Biochemist: An isoleucine on a helix of bacterial carbonic anhydrase sits in the middle of our site, offering its branched, nonpolar side chain to a 63-residue minibinder.

The target sequence is: MFDDLMDGNARYAESFDLADMPGQAARGVGIVCCMDSRLDPPAIFDLKVGDAKVLRTPGGRLTPDAHIGLIVGSHVLGIDRIVMLAHTKCAMASGDDTSVIEKVRQTDGTDLSGMRIGSTPDQMAGLRHDVATLRRDPLVAADVCGMVYDVTTGQVERVC

The starting binder is: SREFLEEALEILIDADMPVEDKKELARAVLRFYYDNYDNGWEDEEEFEEFEREKIEAIEEKSQ

Predicted structure:
């Protein structure tokens, strides 16, 4: 059931003019943020298509895949500054991986036990921890900071 | 995930940077992944064979 997405793409393609856009991050920015649909990281920072690399993870946490992507991105994809972006009213900040696994099981019976999802009950501690992890990693060739986006005001505050 | 690791390594293989720098970074990323994540390799020998294959791919691309 994906016809509405194909219709949307047909409209998008009618005025498409980005065919010559390079794959490097033109503004040197890598952003890791939550999958929450209220977040549009390029728009939040007044960035255009091609300006930044964006990774979406549960709760905006530094998952293993995000970590590897940032290492490689900082060496070969033009990332020289990384933003770990948390947000207010995040569903992942209310529990840990066990809580998420149980919620999915209750919703449709799917068993995600044994997966590392990356949720945390203390969002700010997680953000600070993830920024510190990236900062001390000699493989990460970029400056790193942590920010929080307020979903009720649209404002971002740098935390670390 | 191993699938994401392989995609990241393909980006590195294709990068415009000196071959020895690519090999050094590839070894470091592979060692980091092996040491820090639950992966599908049975032992260090299997991992080292995978690593050797990726280093060889970097060398072949540079010919």
């Amino acid at each position: 059931m994906f016809d509405d997405l194909m219709d949307g793409n047909a409209r998008y393609a009618e005025s498409f003019d980005l065919a010559d856009m390079p794959g490097q991050a033109a503004r040197g920015v890598g952003i890791v943020c939550c999958m929450d649909s209220r977040l549009d990281p390029p728009a939040i920072f007044d960035l255009k298509v091609g300006d930044a690399k964006v990774l979406r993870t549960p709760g905006g946490r530094l998952t293993p895949d995000a970590h590897i992507g940032l290492i490689v991105g900082s060496h070969v994809l033009g990332i020289d500054r990384i933003v770990m972006l948390a947000h207010t009213k995040c569903a992942m900040a209310s529990g840990d991986d066990t809580s998420v696994i149980e919620k999915v099981r209750q919703t449709d019976g799917t068993d995600l036990s044994g997966m590392r999802i990356g949720s945390t009950p203390d969002q700010m501690a997680g953000l600070r921890h993830d920024v510190a992890t990236l900062r001390r990693d000699p493989l990460v060739a970029a400056d790193v900071c942590g920010m929080v986006y307020d979903v009720t005001t649209g404002q971002v505050e740098r935390v670390c | 995930s191993r699938e994401f690791l392989e995609e990241a390594l393909e980006i590195l293989i294709d990068a415009d940077m000196p071959v020895e720098d690519k090999k050094e970074l590839a070894r470091a990323v592979l060692r980091f992944y092996y040491d820090n994540y639950d992966n599908g390799w049975e032992d260090e020998e299997e991992f080292e064979e995978f690593e050797r294959e990726k280093i060889e791919a970097i060398e072949e691309k540079s010919q």

How do they meet?

Structural biologist: All the structures and binding outcomes we discuss come from computational prediction, with none measured. That isoleucine is Ile68, and the binder's first two helices lie against the stretch from Pro64 to Leu77, with Leu139 on a nearby loop. Every residue we number 64 or higher is the target's; the others are the binder's. Each candidate is built on, and compared with, the best design so far, called the template.

Biochemist: What happens with Ser1His + Leu25Gln + Tyr37Trp?

Structural biologist: Ser1 hydrogen-bonds to Asp65, Leu25 in helix 2 rests against His75, and the loop residue Tyr37 covers Pro64. The candidate scores below the template and has no reliable pose. Three contact points change together, so I cannot single one out.

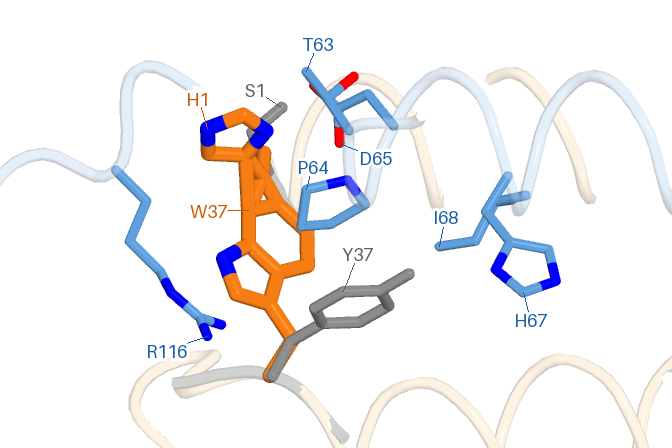
Tyr37Trp and Ser1His near target Pro64, Asp65 and His67, overlaid on the template's pose, with old side chains gray, new ones orange and target residues blue. Each close-up shows one of several predicted models, with close polar atoms joined by dashes; the description keeps to bonds found in a majority of the models.

Biochemist: And Ala28Gly + Phe32Leu + Asn36Glu, all in helix 2?

Structural biologist: Ala28 touches Leu139, Phe32 spans His67, Ile68, Ile71 and Leu139, and Asn36 grazes Arg116. This comes out ahead in the prediction and becomes the template. Leu32 keeps only His67, Gly28 hardly reaches Leu139, and Glu36 has no stable partner. Meanwhile Val29 gains Ile68, and Ile11 shifts from Leu77 to Val76. Less bulk may let the helices settle differently.

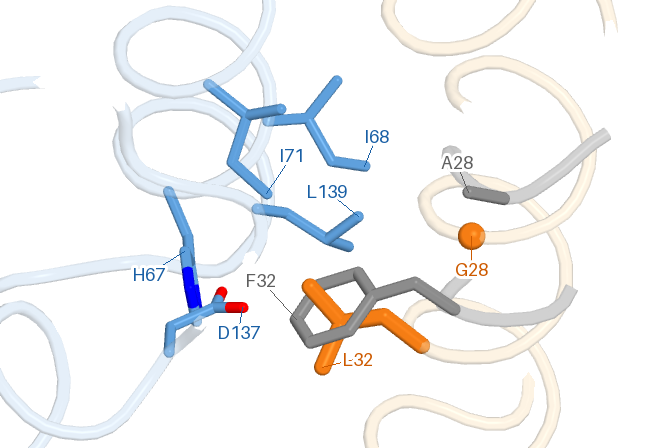
Phe32Leu and Ala28Gly beside target His67, Ile68, Ile71 and Leu139.

Biochemist: What about Ala8Asn + Asp14Glu + Val29Ile?

Structural biologist: In helix 1, Ala8 brushes Ile68 and Val72, while Asp14 makes no steady contact. Val29, in helix 2, meets Ile68 and Ile71. The set is predicted to improve binding and is carried forward. Asn8 now packs against Ile68 and Val72, Ile29 keeps valine's partners, Glu14 stays free, and Tyr37 gains His67. The larger residues at 8 and 29 plausibly fill space around Ile68.

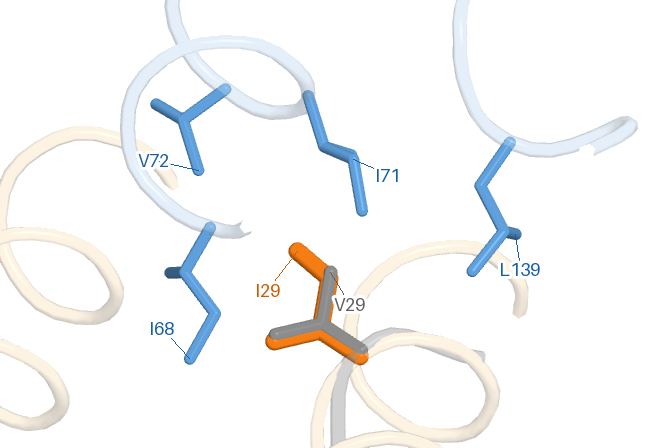
Val29Ile with target Ile68, Ile71, Val72 and Leu139.

Biochemist: How does Tyr37Val fare alone?

Structural biologist: Tyr37 lies against Pro64 and His67, hydrogen-bonding to the latter. The candidate outperforms the template in silico and replaces it. Val37 retains just Pro64, and Leu5 eases off Ile68, but Leu32 gains Pro64 and Ile68, and Glu36 reaches Pro64. The smaller side chain seems to let helix 2 seat better, outweighing the lost hydrogen bond.

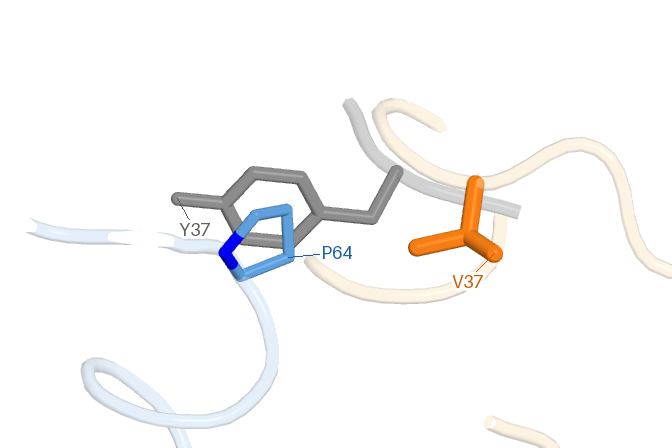
Tyr37Val at target Pro64, with the earlier binder overlaid on the new pose.

Biochemist: What comes of Phe4Lys + Met17His + Leu25Asn?

Structural biologist: Phe4 in helix 1 covers Asp65 and Gly69, Met17 in a loop skims Val76, and Leu25 contacts His75 and Leu139. By the model, this candidate is far less likely to bind, and its placement is uncertain. Losing leucine's nonpolar packing could contribute, though the other mutations cloud that reading.

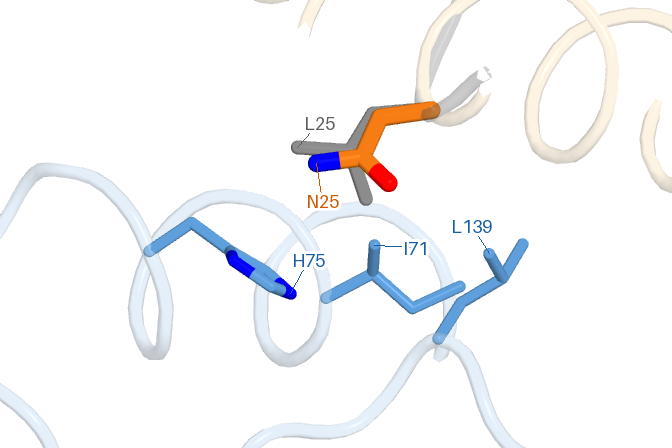
Leu25Asn near target Ile71, His75 and Leu139, overlaid on the template's pose.

Biochemist: Where does Leu5Phe + Glu24Val + Glu36Met land?

Structural biologist: Leu5 in helix 1 grazes Ile68, Glu24 in helix 2 meets Leu139, and Glu36 touches Pro64. The candidate underperforms in silico, so the template stays. Met36 adds Asp65 and Ile29 gains Val72, but Phe5 and Val24 make only glancing contact. Leu32 and Val37 lose Pro64, and Tyr33 loses Ile68. Together with the weaker hold on Leu139, this suggests that helix 2 sits less well.

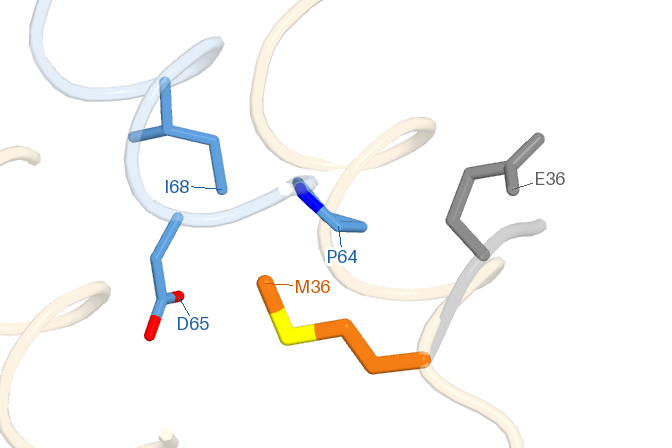
Glu36Met beside target Pro64, Asp65 and Ile68.

Biochemist: And Leu5Gly + Leu32Glu + Glu36Asp?

Structural biologist: Leu5 lightly touches Ile68, Leu32 nestles among Pro64, His67 and Ile68, and Glu36 leans on Pro64. The result falls far behind in the prediction, without a dependable pose. Glutamate at 32 would bring charge into a largely nonpolar contact, and glycine may loosen helix 1.

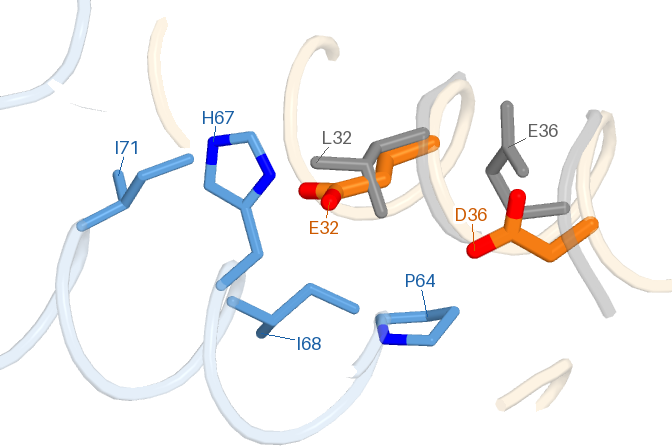
Leu32Glu and Glu36Asp near target Pro64, His67 and Ile68, overlaid on the template's pose.

Biochemist: What does Phe4Leu + Ile11Phe + Glu24Leu + Leu25Phe do?

Structural biologist: Phe4 meets Asp65 and Gly69, Ile11 in helix 1 sits against Val72 and Val76, and Glu24 and Leu25 share Leu139, with Leu25 also on His75. The candidate scores far below the template, with no trustworthy pose. The new rings at 11 and 25 may be too bulky.

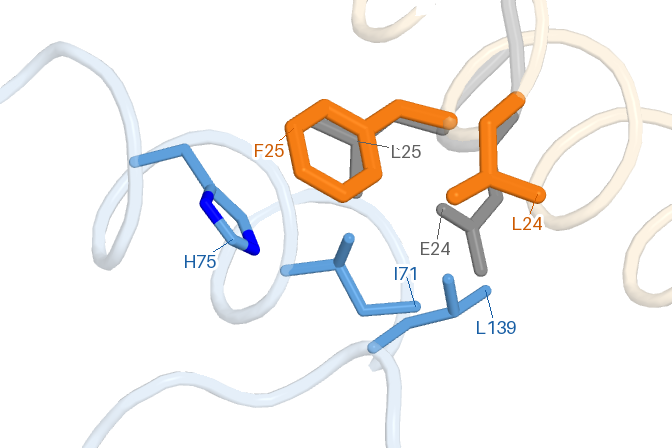
Leu25Phe and Glu24Leu with target Ile71, His75 and Leu139.

Biochemist: How about Phe4Tyr + Asn8Gly + Glu24Gln + Leu25Met?

Structural biologist: Positions 4, 24 and 25 start with those same partners, and Asn8 rests on Ile68 and Val72. This is predicted to impair binding greatly, and no clear arrangement emerges. Glycine removes a packing side chain and could destabilize helix 1.

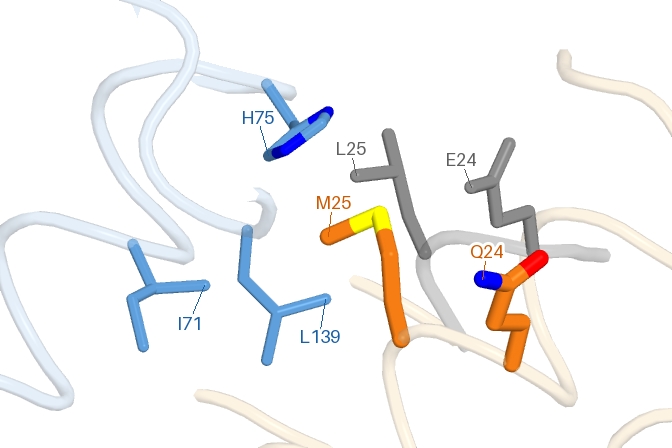
Leu25Met and Glu24Gln beside target Ile71, His75 and Leu139.

Biochemist: And Ser1Lys + Ile11Phe + Ile29Leu + Leu32Tyr?

Structural biologist: Ser1 has a backbone hydrogen bond to Asp65, Ile11 contacts Val72 and Val76, and Ile29 and Leu32 flank Ile68. The candidate underperforms badly in silico and cannot be placed reliably. Aromatic rings at 11 and 32 may crowd the target helix.

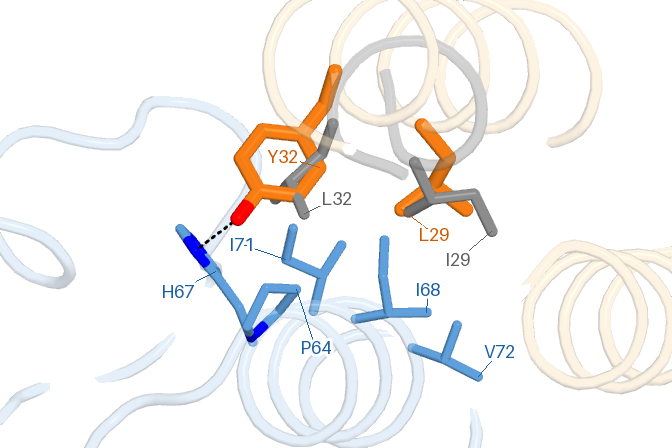
Leu32Tyr and Ile29Leu near target Pro64, His67, Ile68 and Ile71.

Biochemist: What of Asn8Ala + Glu24Lys + Ile29Leu + Tyr34Trp?

Structural biologist: Asn8 touches Ile68 and Val72, Glu24 touches Leu139, Ile29 touches Ile68 and Ile71, and Tyr34 in helix 2 has no steady partner. This comes out far behind in the prediction. Lys24 keeps Leu139, Leu29 adds Val72, Trp34 stays free, and Phe4 and Leu5 gain Ile68. However, Ala8 scarcely reaches its neighbours and Leu32 loses Pro64, losses that may outweigh the gains.

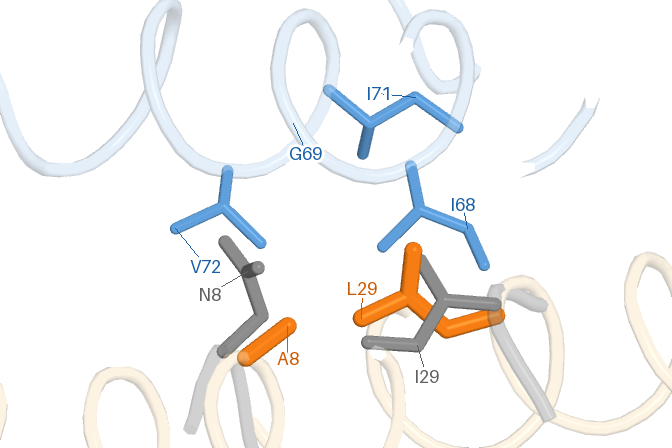
Ile29Leu and Asn8Ala with target Ile68, Ile71 and Val72.

Biochemist: What does Glu36Asp do by itself?

Structural biologist: Glu36 lies on Pro64. The candidate scores about level with the template, which stays. Asp36 holds Pro64 and Ile29 gains Val72, while Leu32 and Val37 lose Pro64 and Tyr33 loses Ile68. The Glu36Met candidate shares those losses, so they alone probably do not explain its decline.

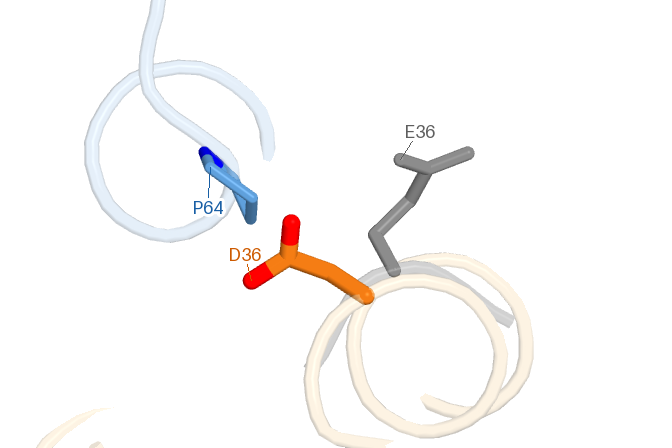
Glu36Asp beside target Pro64.

Biochemist: And Tyr34Trp + Val37Tyr + Phe47Tyr?

Structural biologist: Only Val37 has a steady target contact, with Pro64. By the model, this is less likely to bind. Tyr37 keeps Pro64 and hydrogen-bonds to His67, Leu5 gains Ile68, and positions 34 and 47 remain free. But Leu32 loses Pro64 and Ile68, and Leu25 loses Leu139. Tyrosine at 37 again appears to hinder helix 2's seating.

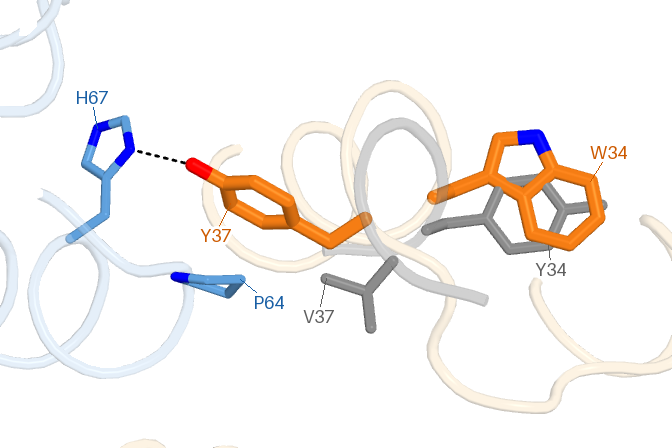
Val37Tyr and Tyr34Trp with target Pro64 and His67, the earlier binder overlaid on the new pose.

Biochemist: How does Met17Lys fare?

Structural biologist: Met17 just brushes Val76. Predicted binding is essentially unchanged, so the template stands. Lys17 reaches His75, but that peripheral contact apparently adds little.

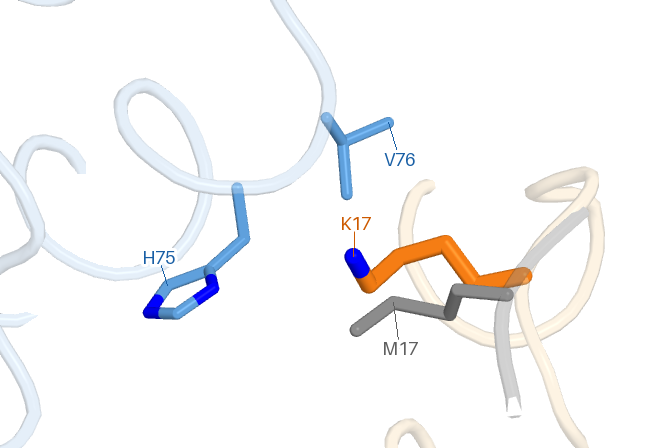
Met17Lys near target His75 and Val76.

Biochemist: What about Ser1Met + Phe4Asp + Glu24Leu + Leu25Glu?

Structural biologist: Ser1 and Phe4 engage Asp65, Glu24 meets Leu139, and Leu25 bridges His75 and Leu139. The candidate scores far below the template and lacks a credible pose. Asp4 might repel Asp65, while Glu25 would put charge where leucine packs.

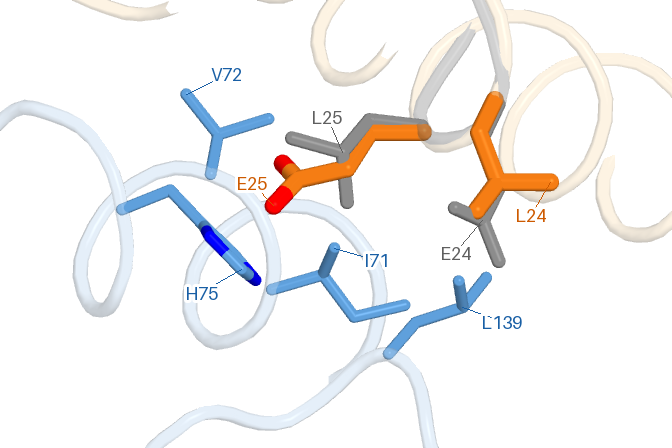
Leu25Glu and Glu24Leu near target His75 and Leu139, overlaid on the template's pose.

Biochemist: And Ile11Val + Leu12Lys + Ile29Arg?

Structural biologist: Ile11 covers Val72 and Val76, Leu12 grazes Val76, and Ile29 presses against Ile68 and Ile71. These mutations are predicted to impair binding severely, leaving the pose unresolved. A long, charged arginine against two isoleucines is a plausible cause, though it is not isolated.

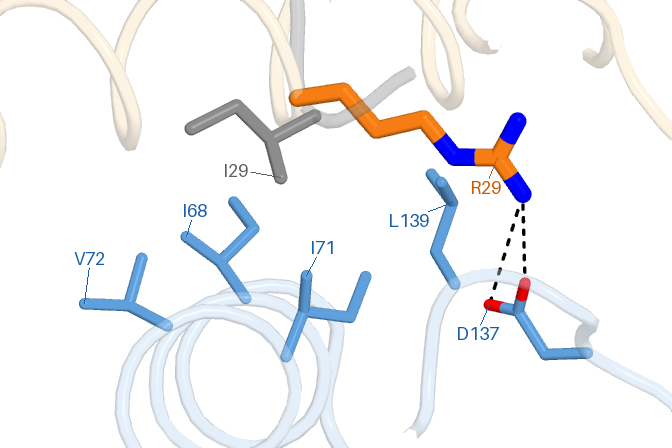
Ile29Arg with target Ile68, Ile71, Val72 and Leu139.

Biochemist: What follows from Asn8Tyr + Glu24Lys + Glu36Leu?

Structural biologist: Asn8 contacts Ile68 and Val72, Glu24 contacts Leu139, and Glu36 contacts Pro64. This underperforms by a wide margin in silico. Tyr8 adds Gly69 as Phe4 loses it, Leu36 keeps Pro64 as Leu32 loses it, and neither Lys24 nor Leu25 holds Leu139. The ring at 8 may displace its neighbours.

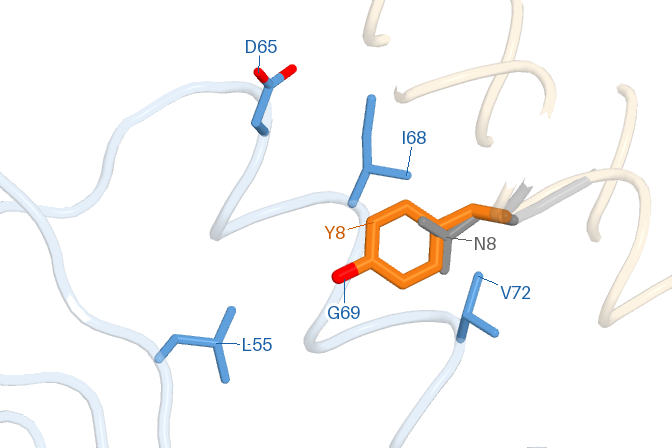
Asn8Tyr beside target Asp65, Ile68, Gly69 and Val72.

Biochemist: And Phe4Gln + Met17Lys + Glu24Lys + Glu48Lys?

Structural biologist: Phe4 lies over Asp65 and Gly69, Met17 skims Val76, Glu24 meets Leu139, and Glu48 in helix 3 has no steady partner. The candidate comes out ahead in the prediction and becomes the template. Gln4 packs against Asp65 and hydrogen-bonds to it. Lys17 grazes His75 and Val76, while Lys24 and Lys48 make no lasting contact. An amide suits a carboxylate, but the added positive charge might also help against this acidic target, so no single mutation gets the credit.

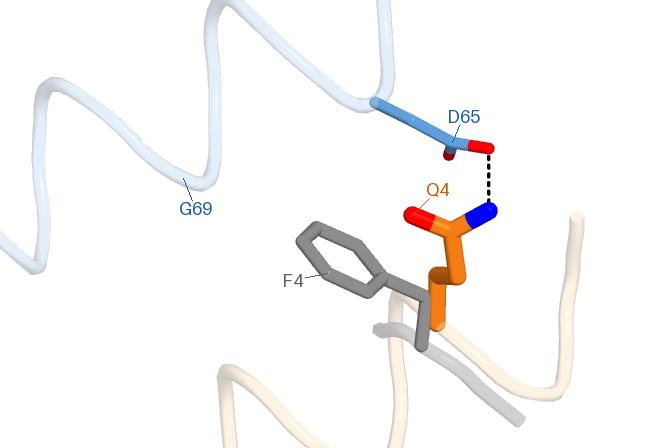
Phe4Gln with target Asp65 and Gly69.

Biochemist: Which design is best overall?

Structural biologist: That one, which scores far above the start and has a confidently predicted interface.

Its sequence is: SREQLEENLEILIEADKPVEDKKKLARGILRLYYDEVDNGWEDEEEFKEFEREKIEAIEEKSQ

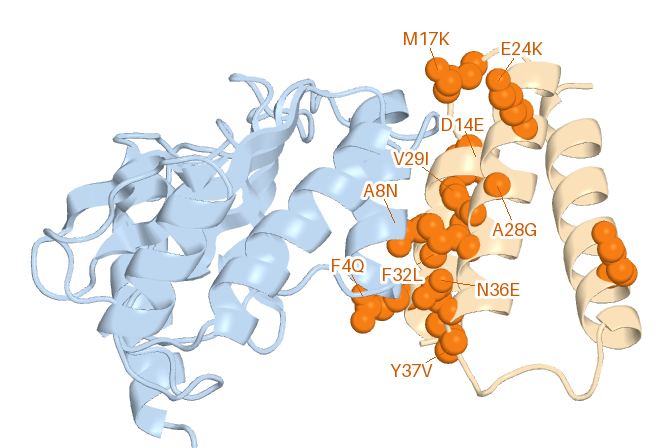
The final complex, with the target pale blue, the binder pale orange and side chains that differ from the start as orange spheres.

Biochemist: So what does this target want?

Structural biologist: The predictions favor medium-sized aliphatic side chains along its helix: Ile11 on Val72 and Val76, Leu25 on His75, Ile29 on Ile68 and Ile71, and Leu32 among Pro64, His67 and Ile68. Asn8 and Tyr33 complete the packing around Ile68, and compact Val37 suits Pro64, the one gain traced to a single mutation. Near Asp65 they favor hydrogen bonding, supplied by Ser1 and Gln4. Positions 17 and 36 tolerate some change. The predictions disfavor charge at 25, 29 and 32, glycine in helix 1, and aromatic bulk at 8, 11, 25, 32 and 37, though most of those warnings rest on combined mutations.